# Tuning a nanobody against a Chamaesiphon DUF1036 protein

The target was a DUF1036 domain-containing protein from an unclassified Chamaesiphon. Its site combined strands bearing aromatic and aliphatic side chains with loops rich in charged and polar residues. The binder was a 124-residue nanobody (VHH). All structures and binding changes described here were computed, with nothing measured at the bench.

Target sequence: MKRLLTILGIISTVGTIGWASEVRAELTLCNRFDRPVYLAFSHKKADRPQLGAIVKGWWYAKPGQCQTVYSNSLNNRENYSYYAISDDGKQKWQAENTSSEVCISDRGFDLTNAEVSGKQAQCTAPSYPVRFQSIDTKDRQNVTFDLKN

Starting nanobody: QVKLEESGGGSVQTGGSLRLTCAASGRTDDIFVVGWFRQAPGKEREFVSGIKFIGSKTGYADSVKGRFTISRDNAKNTVDLQMNSLKPEDTAIYYCAASEEFYDFNDESEYDYWGQGTQVTVSS

Backbone model:
């Protein structure tokens, strides 16, 4: 199953008696826009700049729908970012500059060592560059980030 | 794995309208581009219109621009081609085709799946 219809996050089947209080960190993107959106998510180790980013897409979210794009512990050693586009392409959520460009494609992707360009990325078809926008997690373990216009 | 079925063809007088539907079934998660092509008798198949799903980018052949509109219904897994102001030269078998990746709307070789076609006939 492609990620376009990925259901809400994986919170289950963990622990035994006595582990019920463990909080699983989640980063959730919620579509507060009035059209469906396509979502891509990236995280990269801030202290290991020689490593590429982990980049995944696409999630699909109807108006009012949320998608859990990350289920691991949030921490200050990683940078978290996203890209989104409305289904009609008229609204984009992206960085203002090209320092965060990654080559992605319309087919679902799960890149484990993607290069994040410090300049406009040079992509080979069918890939194209998109600019990922940073997510401020405010040092929280559970983050819900709203996409609005 | 992916099956495409066209519907909505038929006969109409010059100036009339028809709406073609391409319905996809099977493993449709991998489809991100749909194109419409047509083939008139004795002619090579030619591009008509296409839509790239992410961002709904559309393309049209010059001969149909302004008269035809392509649209997608994600909930129904369908792509429609609204054809207005039809002319006799629009008479052809219309095929829908689908691809997992977008390269170029016009290039038939980039489409992985093809429907069987539906006849459109425009009379004077």
């Amino acid at each position: 199953m492609k990620r376009l219809l990925t259901i809400l996050g994986i919170i289950s089947t963990v622990g035994t008696i006595g582990w019920a209080s463990e909080v699983r960190a989640e980063l959730t993107l919620c579509n507060r826009f009035d059209r469906p959106v396509y979502l891509a998510f990236s995280h990269k180790k801030a202290d290991r700049p020689q490593l590429g980013a982990i980049v995944k897409g696409w999630w699909y979210a109807k108006p009012g729908q949320c998608q859990t794009v990350y289920s691991n512990s949030l921490n200050n050693r990683e940078n978290y970012s996203y890209y989104a586009i409305s289904d009609d392409g008229k609204q984009k959520w992206q960085a203002e500059n090209t320092s965060s460009e990654v080559c992605i494609s319309d087919r679902g992707f799960d890149l484990t060592n993607a290069e994040v360009s410090g300049k406009q990325a040079q992509c080979t078809a069918p890939s194209y560059p998109v600019r990922f926008q940073s997510i401020d997690t405010k040092d929280r373990q559970n983050v819900t980030f709203d996409l609005k216009n | 794995q992916v099956k495409l079925e066209e519907s909505g063809g038929g006969s109409v007088q010059t100036g009339g309208s028809l709406r073609l539907t391409c319905a996809a079934s099977g493993r449709t998660d991998d489809i991100f581009v749909v194109g419409w092509f047509r083939q008139a008798p004795g002619k090579e198949r030619e591009f008509v219109s296409g839509i790239k799903f992410i961002g709904s980018k559309t393309g049209y052949a010059d001969s149909v621009k302004g008269r035809f509109t392509i649209s997608r219904d994600n909930a129904k897994n369908t792509v429609d081609l609204q054809m207005n102001s039809l002319k006799p030269e629009d008479t052809a078998i219309y095929y829908c085709a689908a691809s997992e990746e977008f390269y170029d709307f016009n290039d038939e070789s980039e489409y992985d799946y093809w429907g069987q076609g539906t006849q459109v006939t425009v009379s004077s």

Numbering runs sequentially along each chain and follows no antibody scheme. In the starting model, the nanobody's CDR2 lay against target Y38 and W58 and the target's D87–G89 loop. All three CDRs converged around target D106 and R107, and CDR3 also reached target A125 and P126. This design served as the first lead.

## 1. F32P+S56L+F102I

F32P+S56L+F102I was predicted to impair binding severely. In the lead, binder F32 rested against target D106 and R107, S56 hydrogen-bonded to the backbone of target D87, and F102 only grazed the surface. The variant could not be placed reliably, so its contacts were unknown. Proline may have distorted CDR1, and leucine lacks serine's hydroxyl, but no single replacement could be blamed.

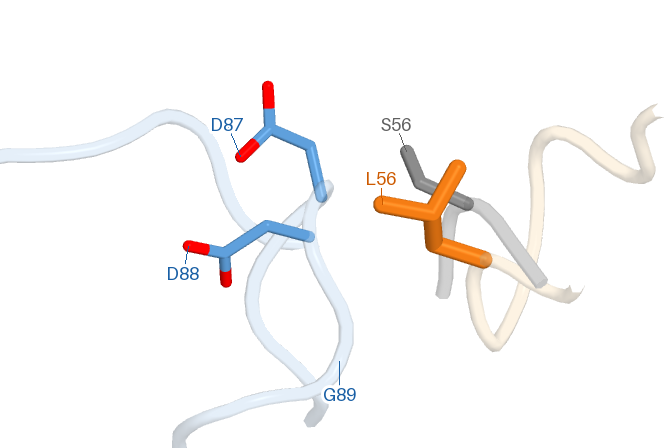
Binder S56L, laid onto the earlier design's pose, with the old side chain in gray, the new one in orange and target D87, D88 and G89 in blue. The close-ups each come from a single predicted structure, whose polar contacts are dashed; the description keeps to bonds found in a majority of the models.

## 2. G55H

With G55H alone, the modelled interaction got much weaker. Binder G55 had formed a backbone hydrogen bond with target G89, and the histidine variant gave no dependable complex. Glycine lets backbones approach closely and adopts angles that other residues resist, so either crowding or a strained CDR2 turn could explain the loss.

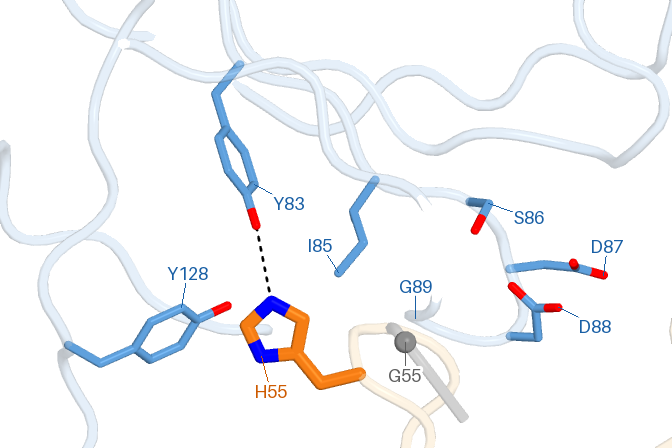
Binder G55H beside target I85, S86, D87, D88 and G89.

## 3. I54N+E100L+F102R

Combining I54N+E100L+F102R weakened the modelled interaction sharply, and the starting design remained the current lead. Binder I54 had nestled against target Y38, W58 and D106, while binder E100 formed a salt bridge with target R107.

No trustworthy arrangement emerged for the variant. It put a polar amide at a largely aromatic patch, removed an acidic partner of target R107 and added positive charge nearby. Any of these could have contributed.

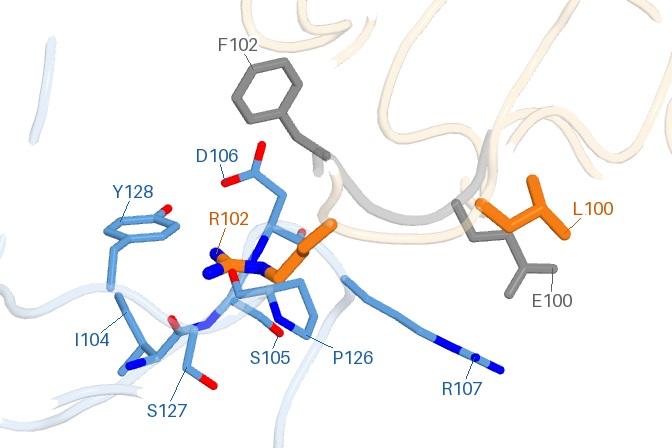
Binder F102R and E100L, overlaid on the earlier design's pose, near target S105, D106, R107 and P126.

## 4. F53I+S56G+S99A

F53I+S56G+S99A was predicted to improve binding and became the current lead. Binder G56 kept the main-chain hydrogen bond to target D87, while giving up serine's additional bond to that backbone and its packing against target D88. Binder position 53 only brushed target Y38 and D87 before and after, and position 99 had no persistent contact either way.

Elsewhere, binder N74 gained a hydrogen bond to target D87, and binder E101 gained a salt bridge with target R107 while losing its packing on target P126. Glycine may have let CDR2 settle more comfortably, although this variant could not separate the three replacements. All were carried forward.

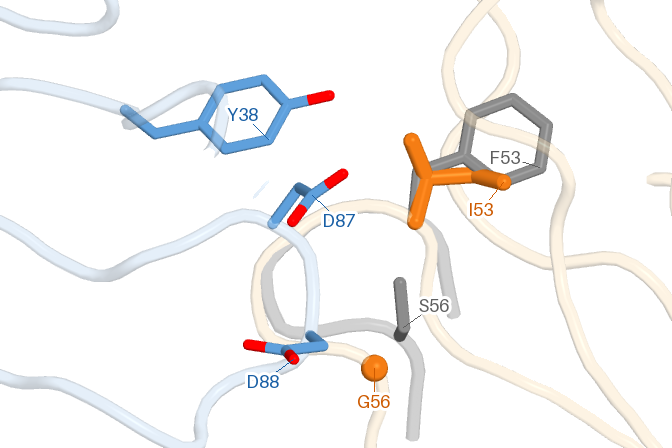
Binder S56G and F53I with target Y38, D87 and D88.

## 5. I54P

The single replacement I54P made the modelled interaction far weaker. Isoleucine had supplied a branched hydrophobic surface against target Y38, W58 and D106, whereas the proline variant had no well-defined placement. Proline has less reach and constrains the backbone, so it probably compromised the packing, the loop shape or both.

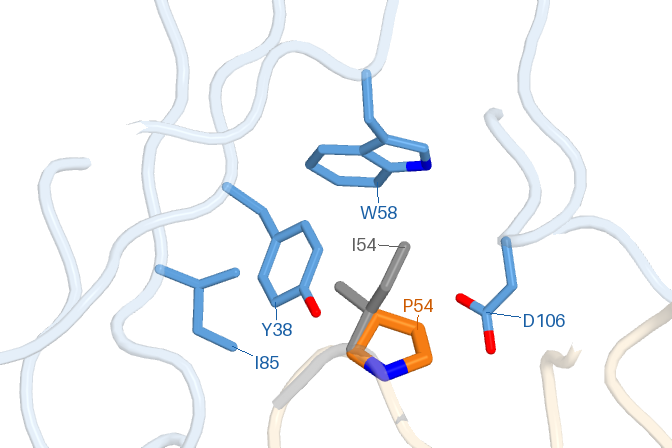
Binder I54P, superimposed on the earlier design's pose, with target Y38, W58, I85 and D106.

## 6. G55F+F102M+Y103F

A large loss in predicted binding followed G55F+F102M+Y103F. In the lead, binder G55 bonded to the backbone of target G89, Y103 leaned on target A125 and P126, and F102 was peripheral. The new complex was too uncertain to interpret. Given the G55H result, bulk at position 55 was the likeliest cause, though the CDR3 replacements could not be cleared.

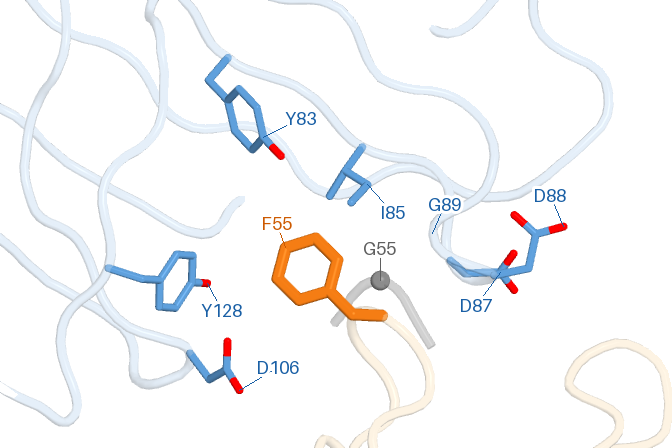
Binder G55F among target Y83, I85, D87, G89 and Y128.

## 7. I53M+G55R+Y103W

I53M+G55R+Y103W was predicted to impair binding heavily. It altered the lightly engaged binder I53, enlarged the ring facing target A125 and P126, and replaced the glycine bonded to target G89. No credible binding geometry resulted. Arginine might seem a good match for acidic target D87 and D88, but a tight backbone approach would plausibly leave it no room. The accompanying replacements kept that an inference.

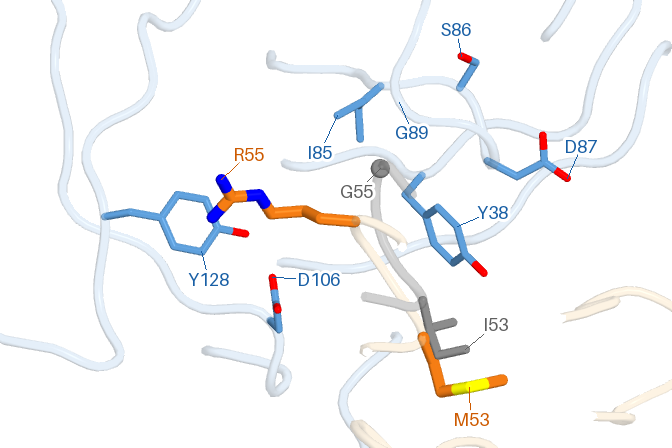
Binder G55R and I53M near target Y38, I85, D87, G89 and D106.

## 8. G56N

The modelled interaction got weaker with G56N. Asparagine packed against target D88, but the backbone hydrogen bond between binder G56 and target D87 disappeared. Binder E101 also regained packing on target P126. The added contacts apparently did not repay the lost backbone pairing, which suggested that a minimal residue suited this position.

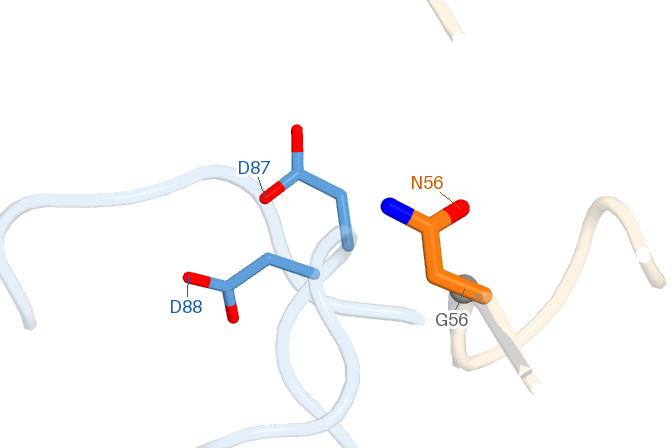
Binder G56N next to target D87 and D88.

## 9. F102Y

F102Y left predicted binding essentially unchanged and was not kept. Both rings made only glancing contact with target D106 and P126, and the added hydroxyl found no hydrogen-bond partner on the target. Binder E101 picked up packing against target P126 without evident benefit.

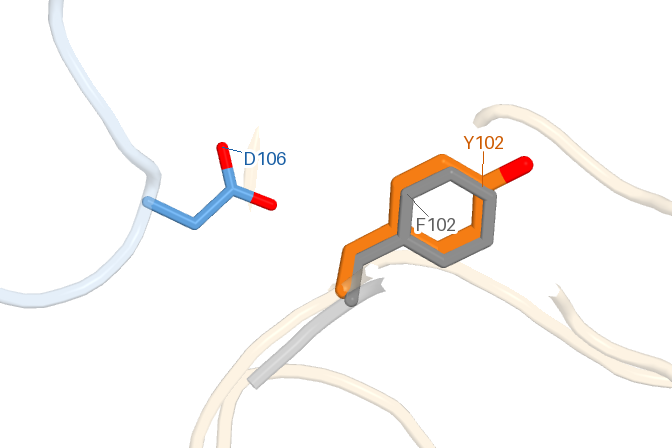
Binder F102Y alongside target D106.

## 10. I53V+E101R+F102Y

With I53V+E101R+F102Y, predicted binding fell steeply. Binder E101 had packed against target R107 and formed a salt bridge with it, while I53 and F102 hardly engaged the target. The variant's position on the target was unresolved. Because F102Y alone had been neutral and I53V was conservative, suspicion fell on E101R, which would set one positive charge against another.

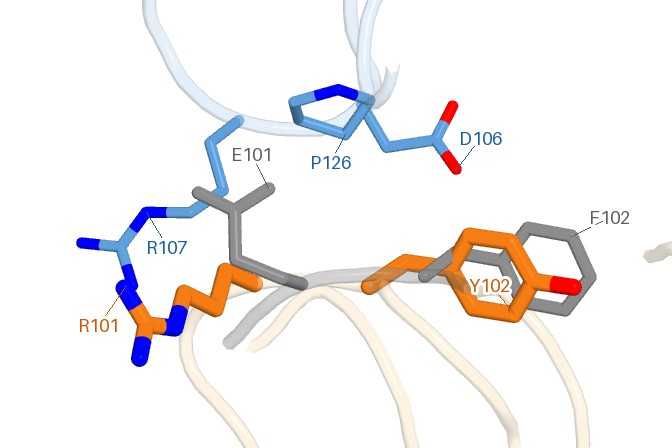
Binder E101R and F102Y with target D106, R107 and P126.

## 11. V33A+E101D+Y103D

V33A+E101D+Y103D was predicted to impair binding. Binder D101 still touched target R107 but no longer formed the salt bridge, consistent with aspartate's shorter reach. Binder D103 only skimmed target A125 and P126, where tyrosine had packed. Either loss could have mattered. Binder position 33 had no lasting target contact before or after, though an indirect effect remained possible.

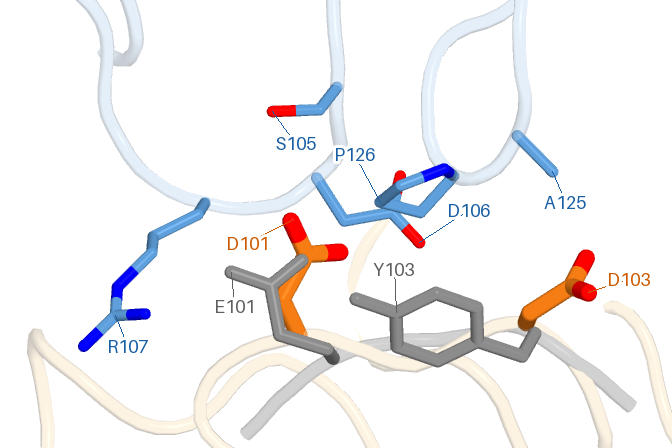
Binder E101D and Y103D near target S105, D106, R107, A125 and P126.

## 12. I53L

After I53L, the modelled interaction was about as strong as before, so the current lead kept isoleucine. Both isomers made marginal contact with target Y38 and D87. Binder E101 exchanged its salt bridge with target R107 for packing on target P126, suggesting that this particular bridge was dispensable.

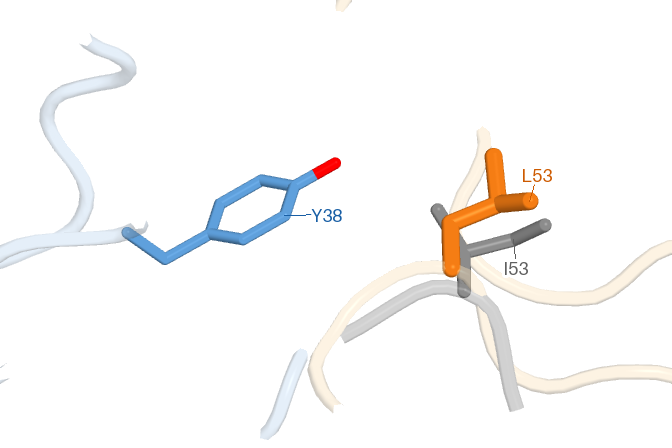
Binder I53L beside target Y38.

## 13. F32R

F32R was predicted to improve binding greatly, and this variant became the current lead. Phenylalanine had simply rested against target D106 and R107. Arginine gave up the R107 contact, kept packing on D106 and added a hydrogen bond to its backbone.

The effect extended to CDR3, where binder E101 gained hydrogen bonds to target S105 and the backbone of target D106 and R107. Its salt bridge with target R107 was lost, as was binder Y103's packing on target A125. A long, positively charged hydrogen-bond donor plausibly suited this polar loop better than an aromatic ring, and may have helped E101 reach the loop's backbone.

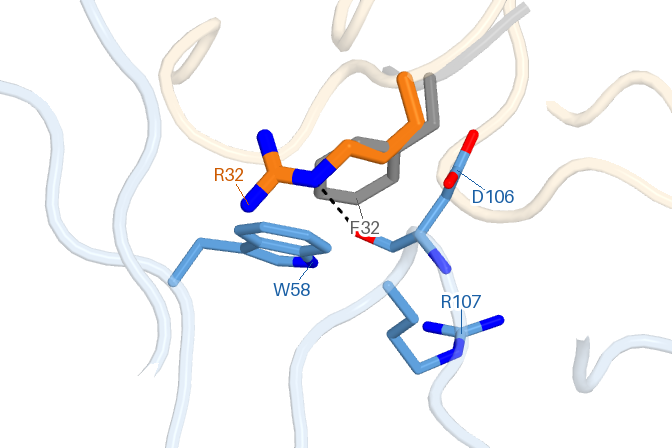
Binder F32R with target W58, D106 and R107.

## 14. R32W

R32W made the modelled interaction much weaker. Tryptophan lay against target D106 and R107, much as phenylalanine had, and arginine's hydrogen bond to the target backbone vanished. Binder E101 also lost its bonds to the backbone of those residues, while binder Y103 recovered contact with target A125. A larger ring seemed a poor substitute for the polar network.

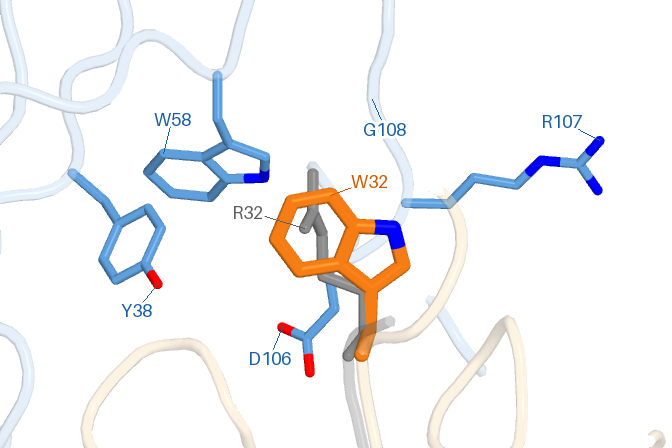
Binder R32W among target Y38, W58, D106, R107 and G108.

## 15. R32F+G56S+F102Y

R32F+G56S+F102Y was predicted to impair binding strongly. Binder F32 returned to packing on target D106 and R107 without a hydrogen bond, and binder E101 lost its bonds to target S105, D106 and R107. Binder S56 contacted target D88 and bonded to the backbone of target D87, but lacked glycine's main-chain pairing. Binder Y102 stayed peripheral, and Y103 regained target A125.

Since F32R alone had brought a large gain, reversing it probably explained much of the loss. The share due to G56S was uncertain.

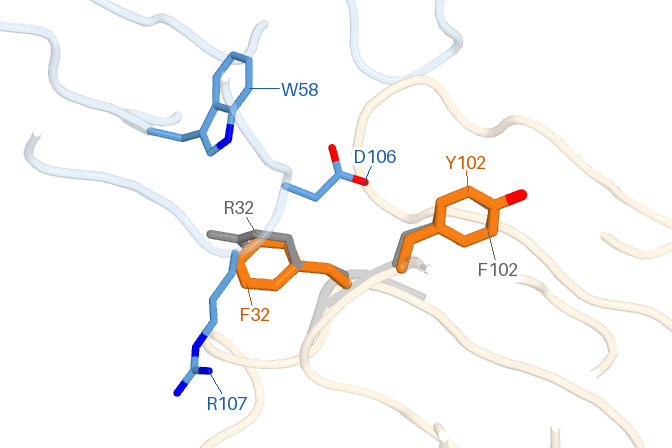
Binder R32F and F102Y near target W58, D106 and R107.

## The final design and what the target wants

The best design overall was variant 13, which carried F32R+F53I+S56G+S99A. Its complex was modelled with confidence, and its predicted binding was far stronger than that of the starting nanobody.

Final nanobody: QVKLEESGGGSVQTGGSLRLTCAASGRTDDIRVVGWFRQAPGKEREFVSGIKIIGGKTGYADSVKGRFTISRDNAKNTVDLQMNSLKPEDTAIYYCAAAEEFYDFNDESEYDYWGQGTQVTVSS

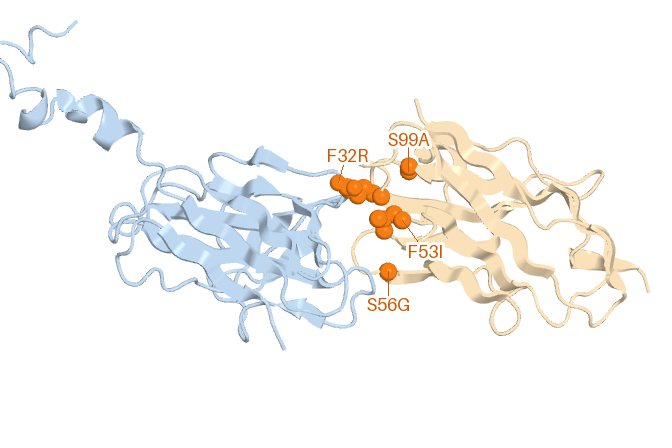
The whole final complex, with the target in pale blue, the binder in pale orange and the side chains that differ from the start as orange spheres.

At the target's S105–R107 loop, the predictions favored polar partners. Arginine at binder position 32 bonded to the backbone of target D106, and glutamate at 101 bonded to target S105 and the loop's backbone. Binder K52 and E100 added salt bridges to target D106 and R107, respectively, although neither was tested alone.

At the target's D87–G89 loop, they favored glycine at binder positions 55 and 56 for close backbone pairing, accompanied by a hydrogen bond from framework N74 to target D87. Hydrophobic packing came from binder I54 against target Y38 and W58, and from binder Y103 against target P126. Binder positions 53 and 102 tolerated conservative replacements without gain.

The predictions argued against aromatic residues at binder position 32, proline at 54, bulky side chains at 55 and asparagine at 56. Evidence from combined replacements also cautioned, less firmly, against a polar residue at 54, a shorter or positively charged side chain at 101 and loss of the ring at 103.